Student: The target is methylmalonyl-CoA epimerase from an unclassified Rhodospirillaceae bacterium: MPAKRLEHVALAVPDLQAAINFFSKTFGLAVSEMVVSPEQGVRMAYVDLGNAKLELMEPIGDASPIAKYVSQNPSGGIHHICIETDDAEKAIAGAGGAGLRVLGDGTAKPGHHGKKLFFLHPKDTLGALMEIEETDE

The starting design is a 66-residue minibinder: MSEEEKLEEELEELYEILLKNGVSEELAREFVEIARELKDPEIGYMAYSAFVGKFGKEGAEEVFKN

Predicted starting complex, target first:
């Protein structure tokens, strides 16, 4: 399975501004501008570590898909990890050959950013929700 | 209450919350079964939110129909 590197770790957080201040002030890391994502029901920001990103997500309202998770985890938590591939179709075939279940219809689909991605079943991936995302780089 | 009875109550809550958010019964059952397999309702909420986040609500339904 063609896996390259960690692309991002997504963190669900109760307070995005506090998380931004934490990474910028405590670690001195560059943090992107806040962006509202209505499709995801969150506002978000990225911490660029050079070799990978942290995806910070705060729920917008009680209807947000992550609202229940954050209410149960008021300090925040890791939501999923994303591993980069240079060939999503080969990654799908490799996952199947390794006995890993691809969630959904078993295909890689473009997400909101246009890049093909798929998720693996977390029982097959050590209990972690794992995204495989195709990148050009 | 037994741990298995408590788990089933939490899975029913997950199912109901997904339906209230407009998720089809078919898709809600998929996420509940992921959560049941891990005995962890939290992974169900995470998987649901990850799919909606990457594909949108309509896209998440389409990904599971085939």
């Amino acid at each position: 399975m063609p896996a390259k590197r960690l692309e991002h770790v997504a963190l669900a957080v109760p307070d995005l501004q506090a998380a931004i201040n934490f990474f910028s002030k405590t670690f001195g890391l560059a943090v992107s501008e806040m962006v509202v994502s209505p499709e995801q029901g969150v506002r978000m920001a990225y911490v660029d570590l050079g070799n990978a990103k942290l995806e910070l997500m705060e729920p917008i309202g009680d209807a947000s898909p992550i609202a229940k998770y954050v209410s149960q985890n008021p300090s925040g938590g890791i939501h999923h990890i994303c591993i980069e591939t240079d060939d999503a179709e080969k990654a799908i075939a490799g996952a199947g050959g390794a006995g890993l279940r691809v969630l959904g219809d078993g295909t890689a689909k473009p997400g909101h950013h246009g890049k093909k991605l798929f998720f693996l079943h977390p029982k097959d991936t050590l209990g972690a929700l794992m995204e495989i995302e195709e990148t050009d780089e | 209450m037994s741990e298995e009875e408590k788990l089933e109550e939490e899975l029913e809550e997950l199912y109901e919350i997904l339906l209230k958010n407009g998720v089809s019964e078919e898709l809600a059952r998929e996420f509940v079964e992921i959560a049941r397999e891990l005995k962890d309702p939290e992974i169900g909420y995470m998987a649901y939110s990850a799919f909606v986040g990457k594909f949108g609500k309509e896209g998440a339904e389409e990904v599971f129909k085939n």

How does it sit?

Tutor: Every structure and binding change here is a computational prediction, not an observation. The binder's third helix supplies most of the interface, running past the target's Tyr69, Pro65, His79 and Phe119. Its second helix meets target residues 121 to 123, its fourth reaches the loop around Asp105, and its first forms a salt bridge with the target's Lys68.

Student: Does mutating the binder's Phe64 to Asn favour binding or disfavour it?

Tutor: It strongly disfavours predicted binding. Phe64, in helix four, rests against the target's Gly104, whereas Asn finds no lasting partner. Despite some new contacts elsewhere, hydrogen bonds to the target's Asp105 and His121 disappear, so the ring may help seat the binder. The starting design remains the incumbent, our best so far.

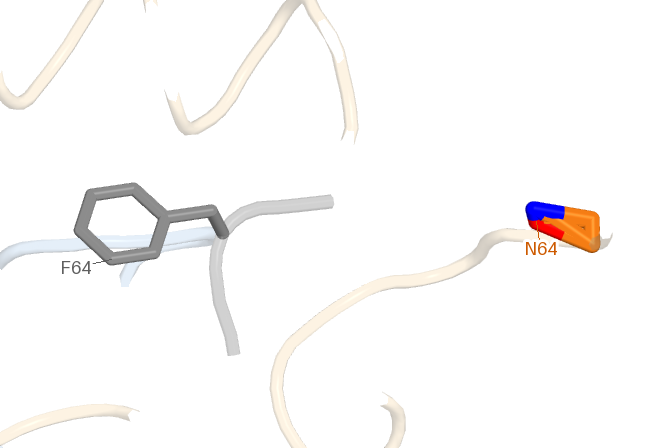
Phe64 to Asn, with the old binder overlaid on the new pose, the old side chain gray and the new orange; target residues, blue in close-ups, are too distant to appear here. Only one of the repeated predictions is pictured each time, with dashes for its possible hydrogen bonds; the text goes by what most predictions agree on, which may be fewer bonds.

Student: Suppose we change Val63 to Leu. Is this a poorer binder?

Tutor: No, it is predicted to be a better one, and becomes the incumbent. Both residues touch the target's Lys109 and share a backbone hydrogen bond with its Asp105. Elsewhere, binder Asn21 gains a hydrogen bond to the backbone of target Ala63, and binder Phe55 reaches target Phe119. Leucine generally suits helices better than valine, which may steady helix four.

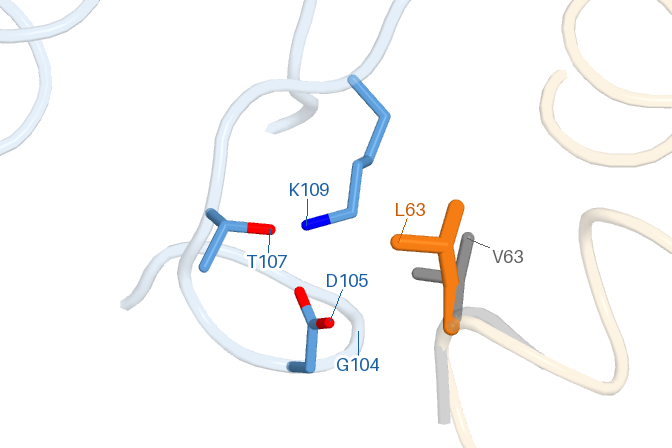
Val63 to Leu, beside the target's Asp105 and Lys109.

Student: Is it correct that changing Met46 to Ile outperforms the incumbent?

Tutor: Correct, it does in the predictions, and we keep it. This helix-three position still touches the target's Tyr69 and His79, but now adds Leu129 and recovers a backbone hydrogen bond to His79. The branched hydrophobic side chain probably fits this patch more closely than flexible methionine.

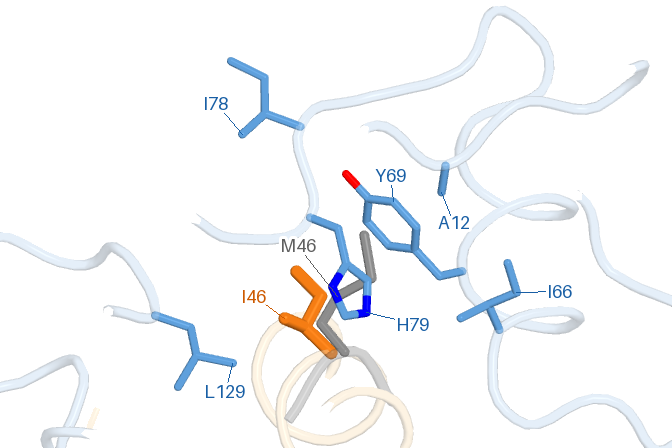
Met46 to Ile, among the target's Tyr69, His79 and Leu129.

Student: Does Ile43 to Met reduce binding?

Tutor: No, predicted binding holds, though without a gain, so Ile43 stays. Either side chain lies against the target's Pro122 from helix three, suggesting that this contact accepts more than one hydrophobic shape.

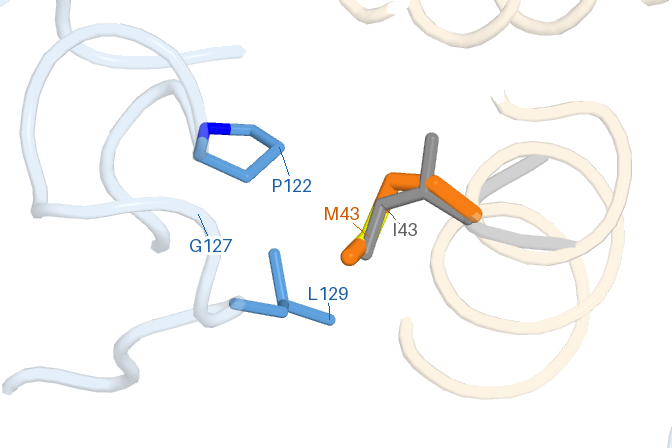
Ile43 to Met, with the target's Pro122, Gly127 and Leu129.

Student: Would swapping the incumbent for the Ala47 to Arg design be an improvement?

Tutor: No, it is a large predicted setback. Ala47, in helix three, only grazes the target's Leu129. The arginine design cannot be placed reliably, so its contacts offer no explanation. Perhaps a long, charged side chain has no room by this hydrophobic surface.

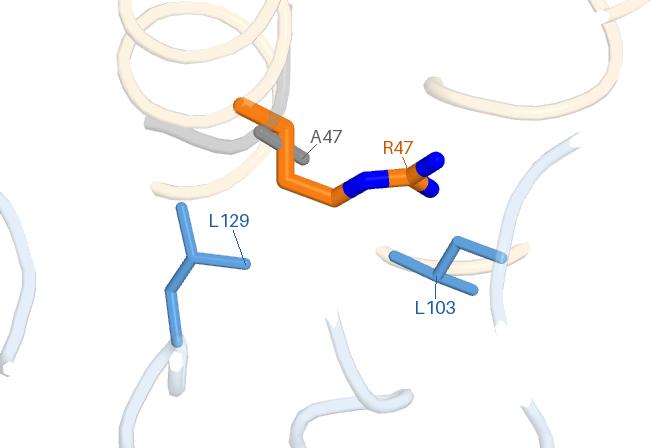
Ala47 to Arg, with the target's Leu103 and Leu129.

Student: Would Phe55 to Met make the binder better?

Tutor: Probably not; it looks worse in the model. From helix three, Phe55 spreads across the target's Lys109, Pro110, Gly111, Leu117 and Phe119. Methionine retains only Lys109 and Leu117. A broad aromatic face seems to cover this surface as a thin chain cannot.

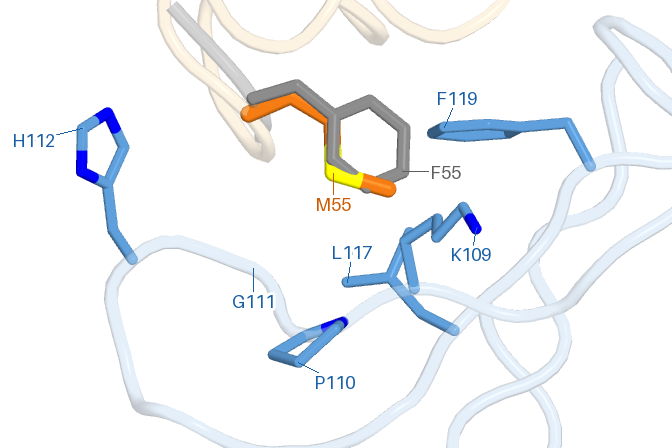
Phe55 to Met, facing the target's Lys109, Pro110, Gly111, Leu117 and Phe119.

Student: Does Leu63 to Lys favour binding or disfavour it?

Tutor: It is predicted to disfavour it heavily. Lysine keeps leucine's contacts, and even adds a salt bridge to the target's Asp105 and a hydrogen bond to its Thr107 backbone. The contacts therefore don't explain the result. Stripping water from the charge may cost more than the new bonds repay.

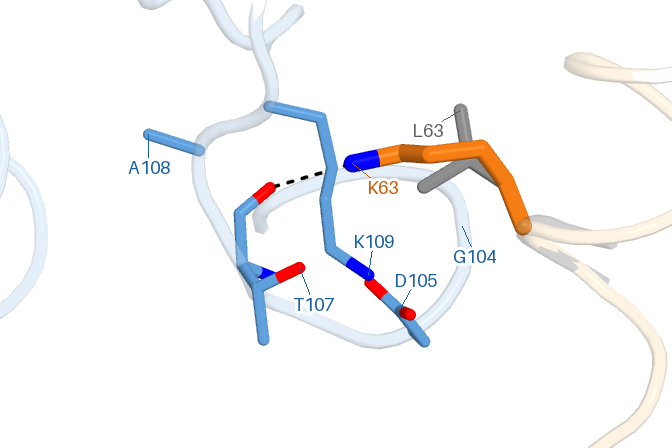
Leu63 to Lys, near the target's Asp105, Thr107 and Lys109.

Student: Suppose we mutate Gly53 to Met. Does binding suffer?

Tutor: No, computed binding improves, and this design becomes the incumbent. Glycine, in helix three, hardly reaches the target's Gln40 and His112. Methionine settles against the target's Val42, Met57 and Pro65, with a backbone hydrogen bond to Gln40, although binder Lys54 loses its packing against target Glu131. The gain plausibly comes from covering a hydrophobic patch, and replacing glycine may also firm up the helix.

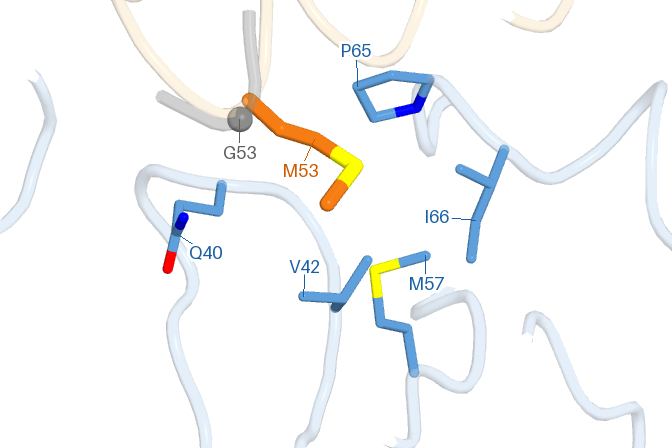
Gly53 to Met, with the target's Gln40, Val42, Met57 and Pro65.

Student: Is it fair to say that Glu37 to Arg outperforms this incumbent?

Tutor: No, it is predicted to underperform by a wide margin. Glu37, in helix two, forms a salt bridge with the target's Arg101 and a hydrogen bond with its His121. Arginine loses both and puts positive charge beside Arg101. A new backbone hydrogen bond to target Lys123 apparently cannot offset those losses and the likely repulsion.

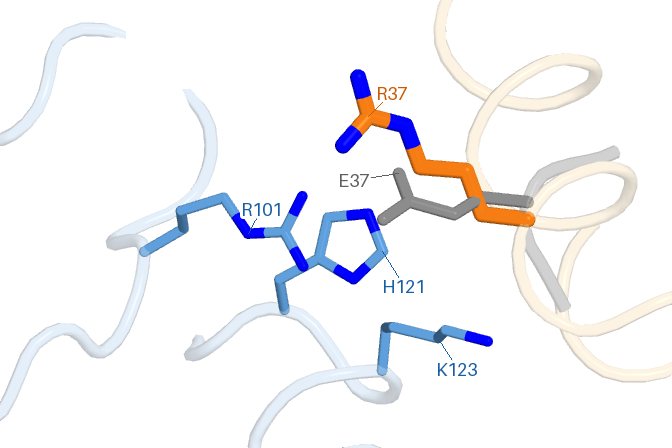
Glu37 to Arg, beside the target's Arg101, His121 and Lys123.

Student: Does Ile34 to Ala reduce binding?

Tutor: Yes, modelled binding falls sharply. Ile34, also in helix two, nestles against the target's Leu103, His121 and Pro122, while alanine merely brushes His121 and Lys123. The binder's Glu37 also trades its salt bridge with target Arg101 for one with Lys123 and loses its hydrogen bond to His121. Isoleucine's bulk may both fill space and position that neighbour.

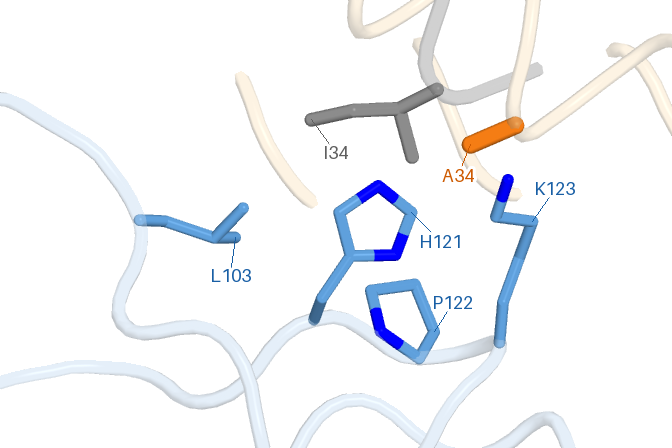
Ile34 to Ala, with the target's Leu103, His121, Pro122 and Lys123.

Student: Would replacing the incumbent with the Ala50 to Leu design improve our hit?

Tutor: No, the prediction is a setback. Ala50, in helix three, touches the target's Phe119. Leucine also reaches its His79, His80 and Leu129, but more contact need not mean a better fit. The larger side chain may crowd a spot where the helix already lies close.

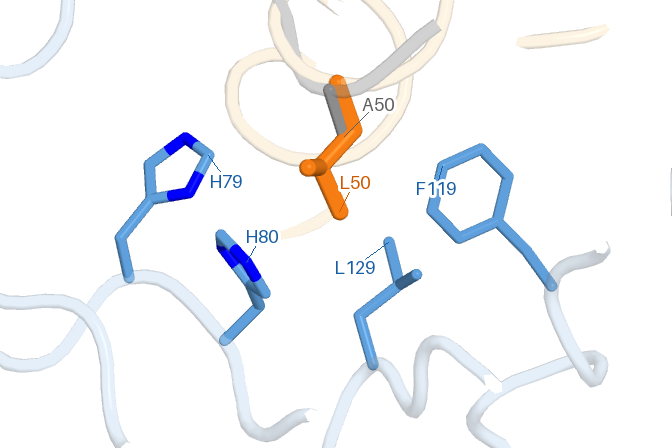
Ala50 to Leu, among the target's His79, His80, Phe119 and Leu129.

Student: Would Ile46 to Thr make the binder better?

Tutor: Probably not; its computed binding looks worse. Threonine keeps the contacts with the target's His79 and Leu129, including the backbone hydrogen bond, but loses Tyr69. Since methionine misses Leu129, isoleucine's advantage over both may lie in spanning Tyr69 and Leu129 with a wholly nonpolar side chain.

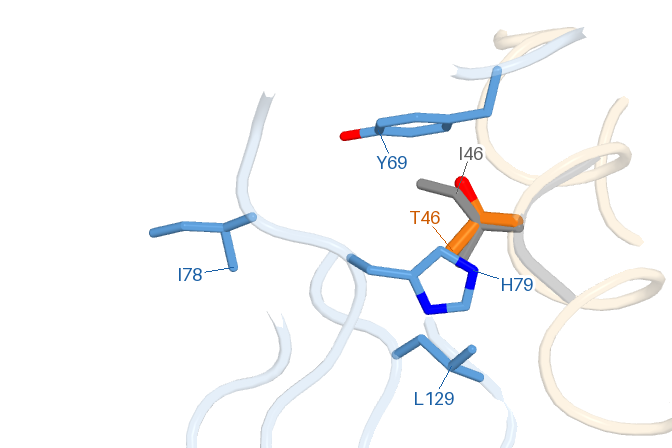
Ile46 to Thr, by the target's Tyr69, His79 and Leu129.

Student: Does Met53 to Ile favour binding or disfavour it?

Tutor: Neither, the predictions suggest, so Met53 stays. Isoleucine covers the same target residues, Val42, Met57 and Pro65, and keeps the backbone hydrogen bond to Gln40. Covering the patch seems to matter more than the exact shape.

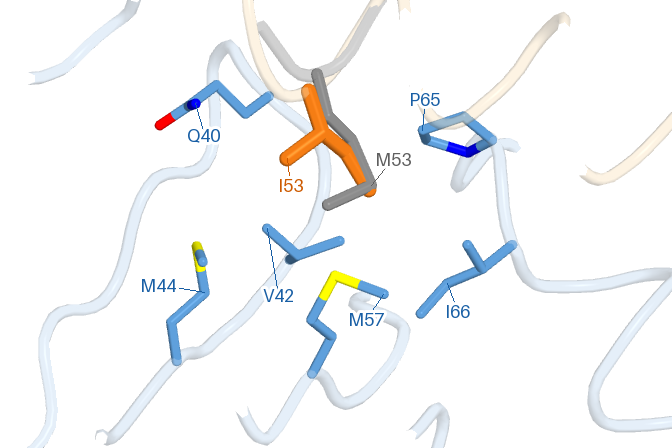
Met53 to Ile, with the target's Gln40, Val42, Met57 and Pro65.

Student: Suppose we take Leu63 to Ala. Is the binder poorer?

Tutor: No, it is expected to bind about as well, and Leu63 stays. Alanine preserves the backbone hydrogen bond to the target's Asp105 and the contact with its Lys109, so bulk seems unnecessary. Like leucine, it favours helices more than valine does. So does lysine, which suggests that its charge carries a separate penalty here.

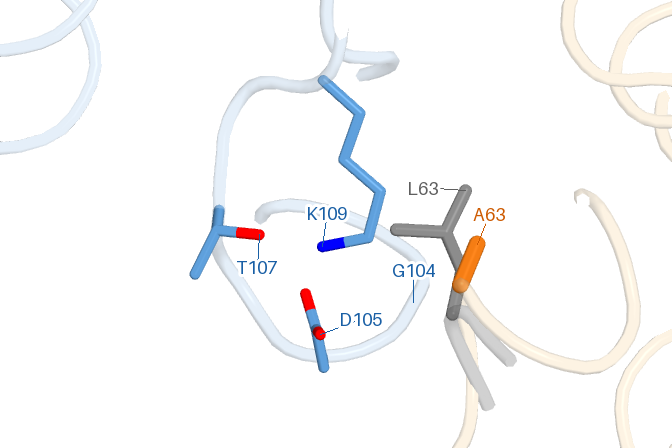
Leu63 to Ala, next to the target's Asp105 and Lys109.

Student: Is it correct that Lys54 to Ala outperforms the incumbent?

Tutor: No, predicted performance is on par, so Lys54 remains in helix three. Alanine gives up the salt bridge to the target's Glu131, but keeps the backbone hydrogen bond with its His112 and still touches Leu117 and Phe119. That salt bridge appears to add little overall.

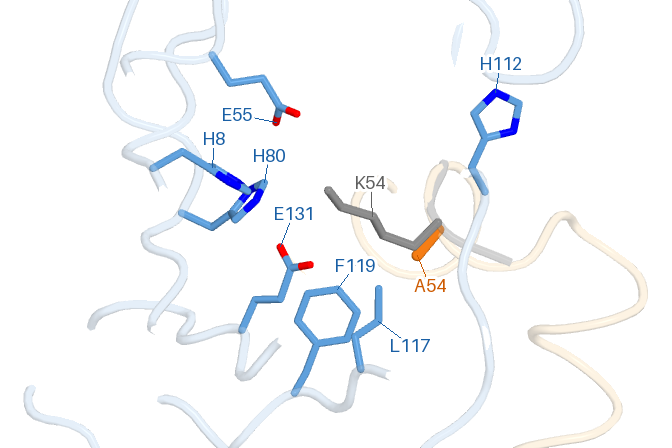
Lys54 to Ala, with the target's His112, Leu117, Phe119 and Glu131.

Student: Does Leu38 to Trp reduce binding?

Tutor: Yes, it greatly reduces predicted binding. Leu38, in helix two, fits against the target's Pro122, Lys123 and Gly127. Tryptophan keeps the latter two and reaches Leu126, but loses Pro122. Its large ring is probably too bulky to sit where leucine does.

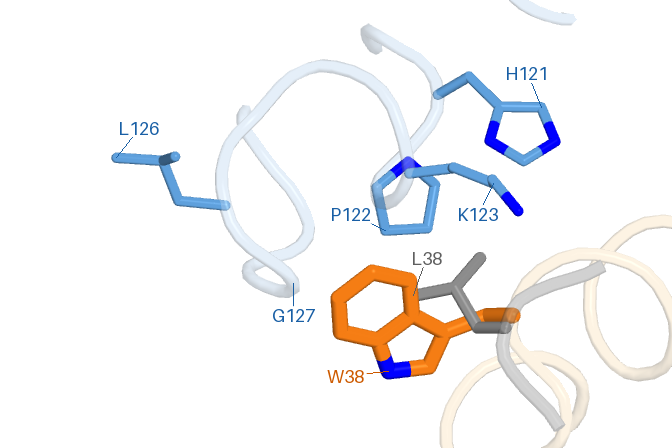
Leu38 to Trp, beside the target's Pro122, Lys123, Leu126 and Gly127.

Student: Which design comes out best overall?

Tutor: The one combining Val63 to Leu, Met46 to Ile and Gly53 to Met. It is predicted to bind far better than the start, and its interface is modelled with confidence.

Its sequence is: MSEEEKLEEELEELYEILLKNGVSEELAREFVEIARELKDPEIGYIAYSAFVMKFGKEGAEELFKN

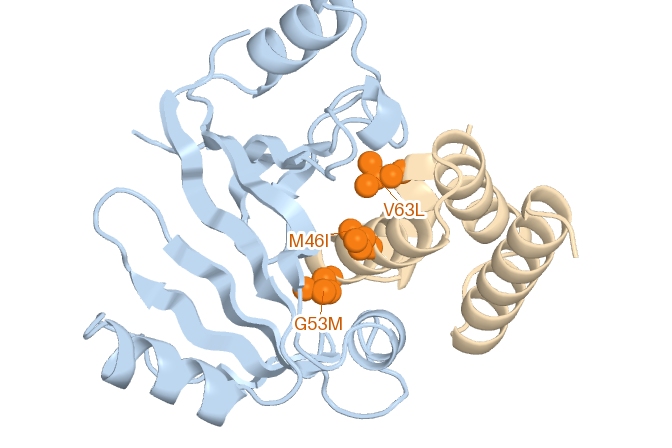
The final complex, with the target pale blue, the binder pale orange and the side chains that differ from the start as orange spheres.

Student: So what does this target want from a binder?

Tutor: The predictions favour hydrophobic side chains sized to each site. Along the binder's third helix, that means Ile46 against the target's Tyr69 and Leu129, Met or Ile at 53 over its Val42, Met57 and Pro65, and aromatic Phe55 across the surface around its Pro110. Binder positions 47 and 50 do better with alanine than with Arg and Leu respectively.

On helix two, they favour Ile34 and Leu38 around the target's Pro122, and acidic Glu37 facing its Arg101. Avoid shrinking 34 to Ala, enlarging 38 to Trp or reversing the charge at 37. On helix four, they favour keeping Phe64, with an uncharged helix former such as Leu or Ala at 63 and not Lys. There is more freedom at binder position 43, where Met serves as well as Ile, and at 54, where the salt bridge looks dispensable.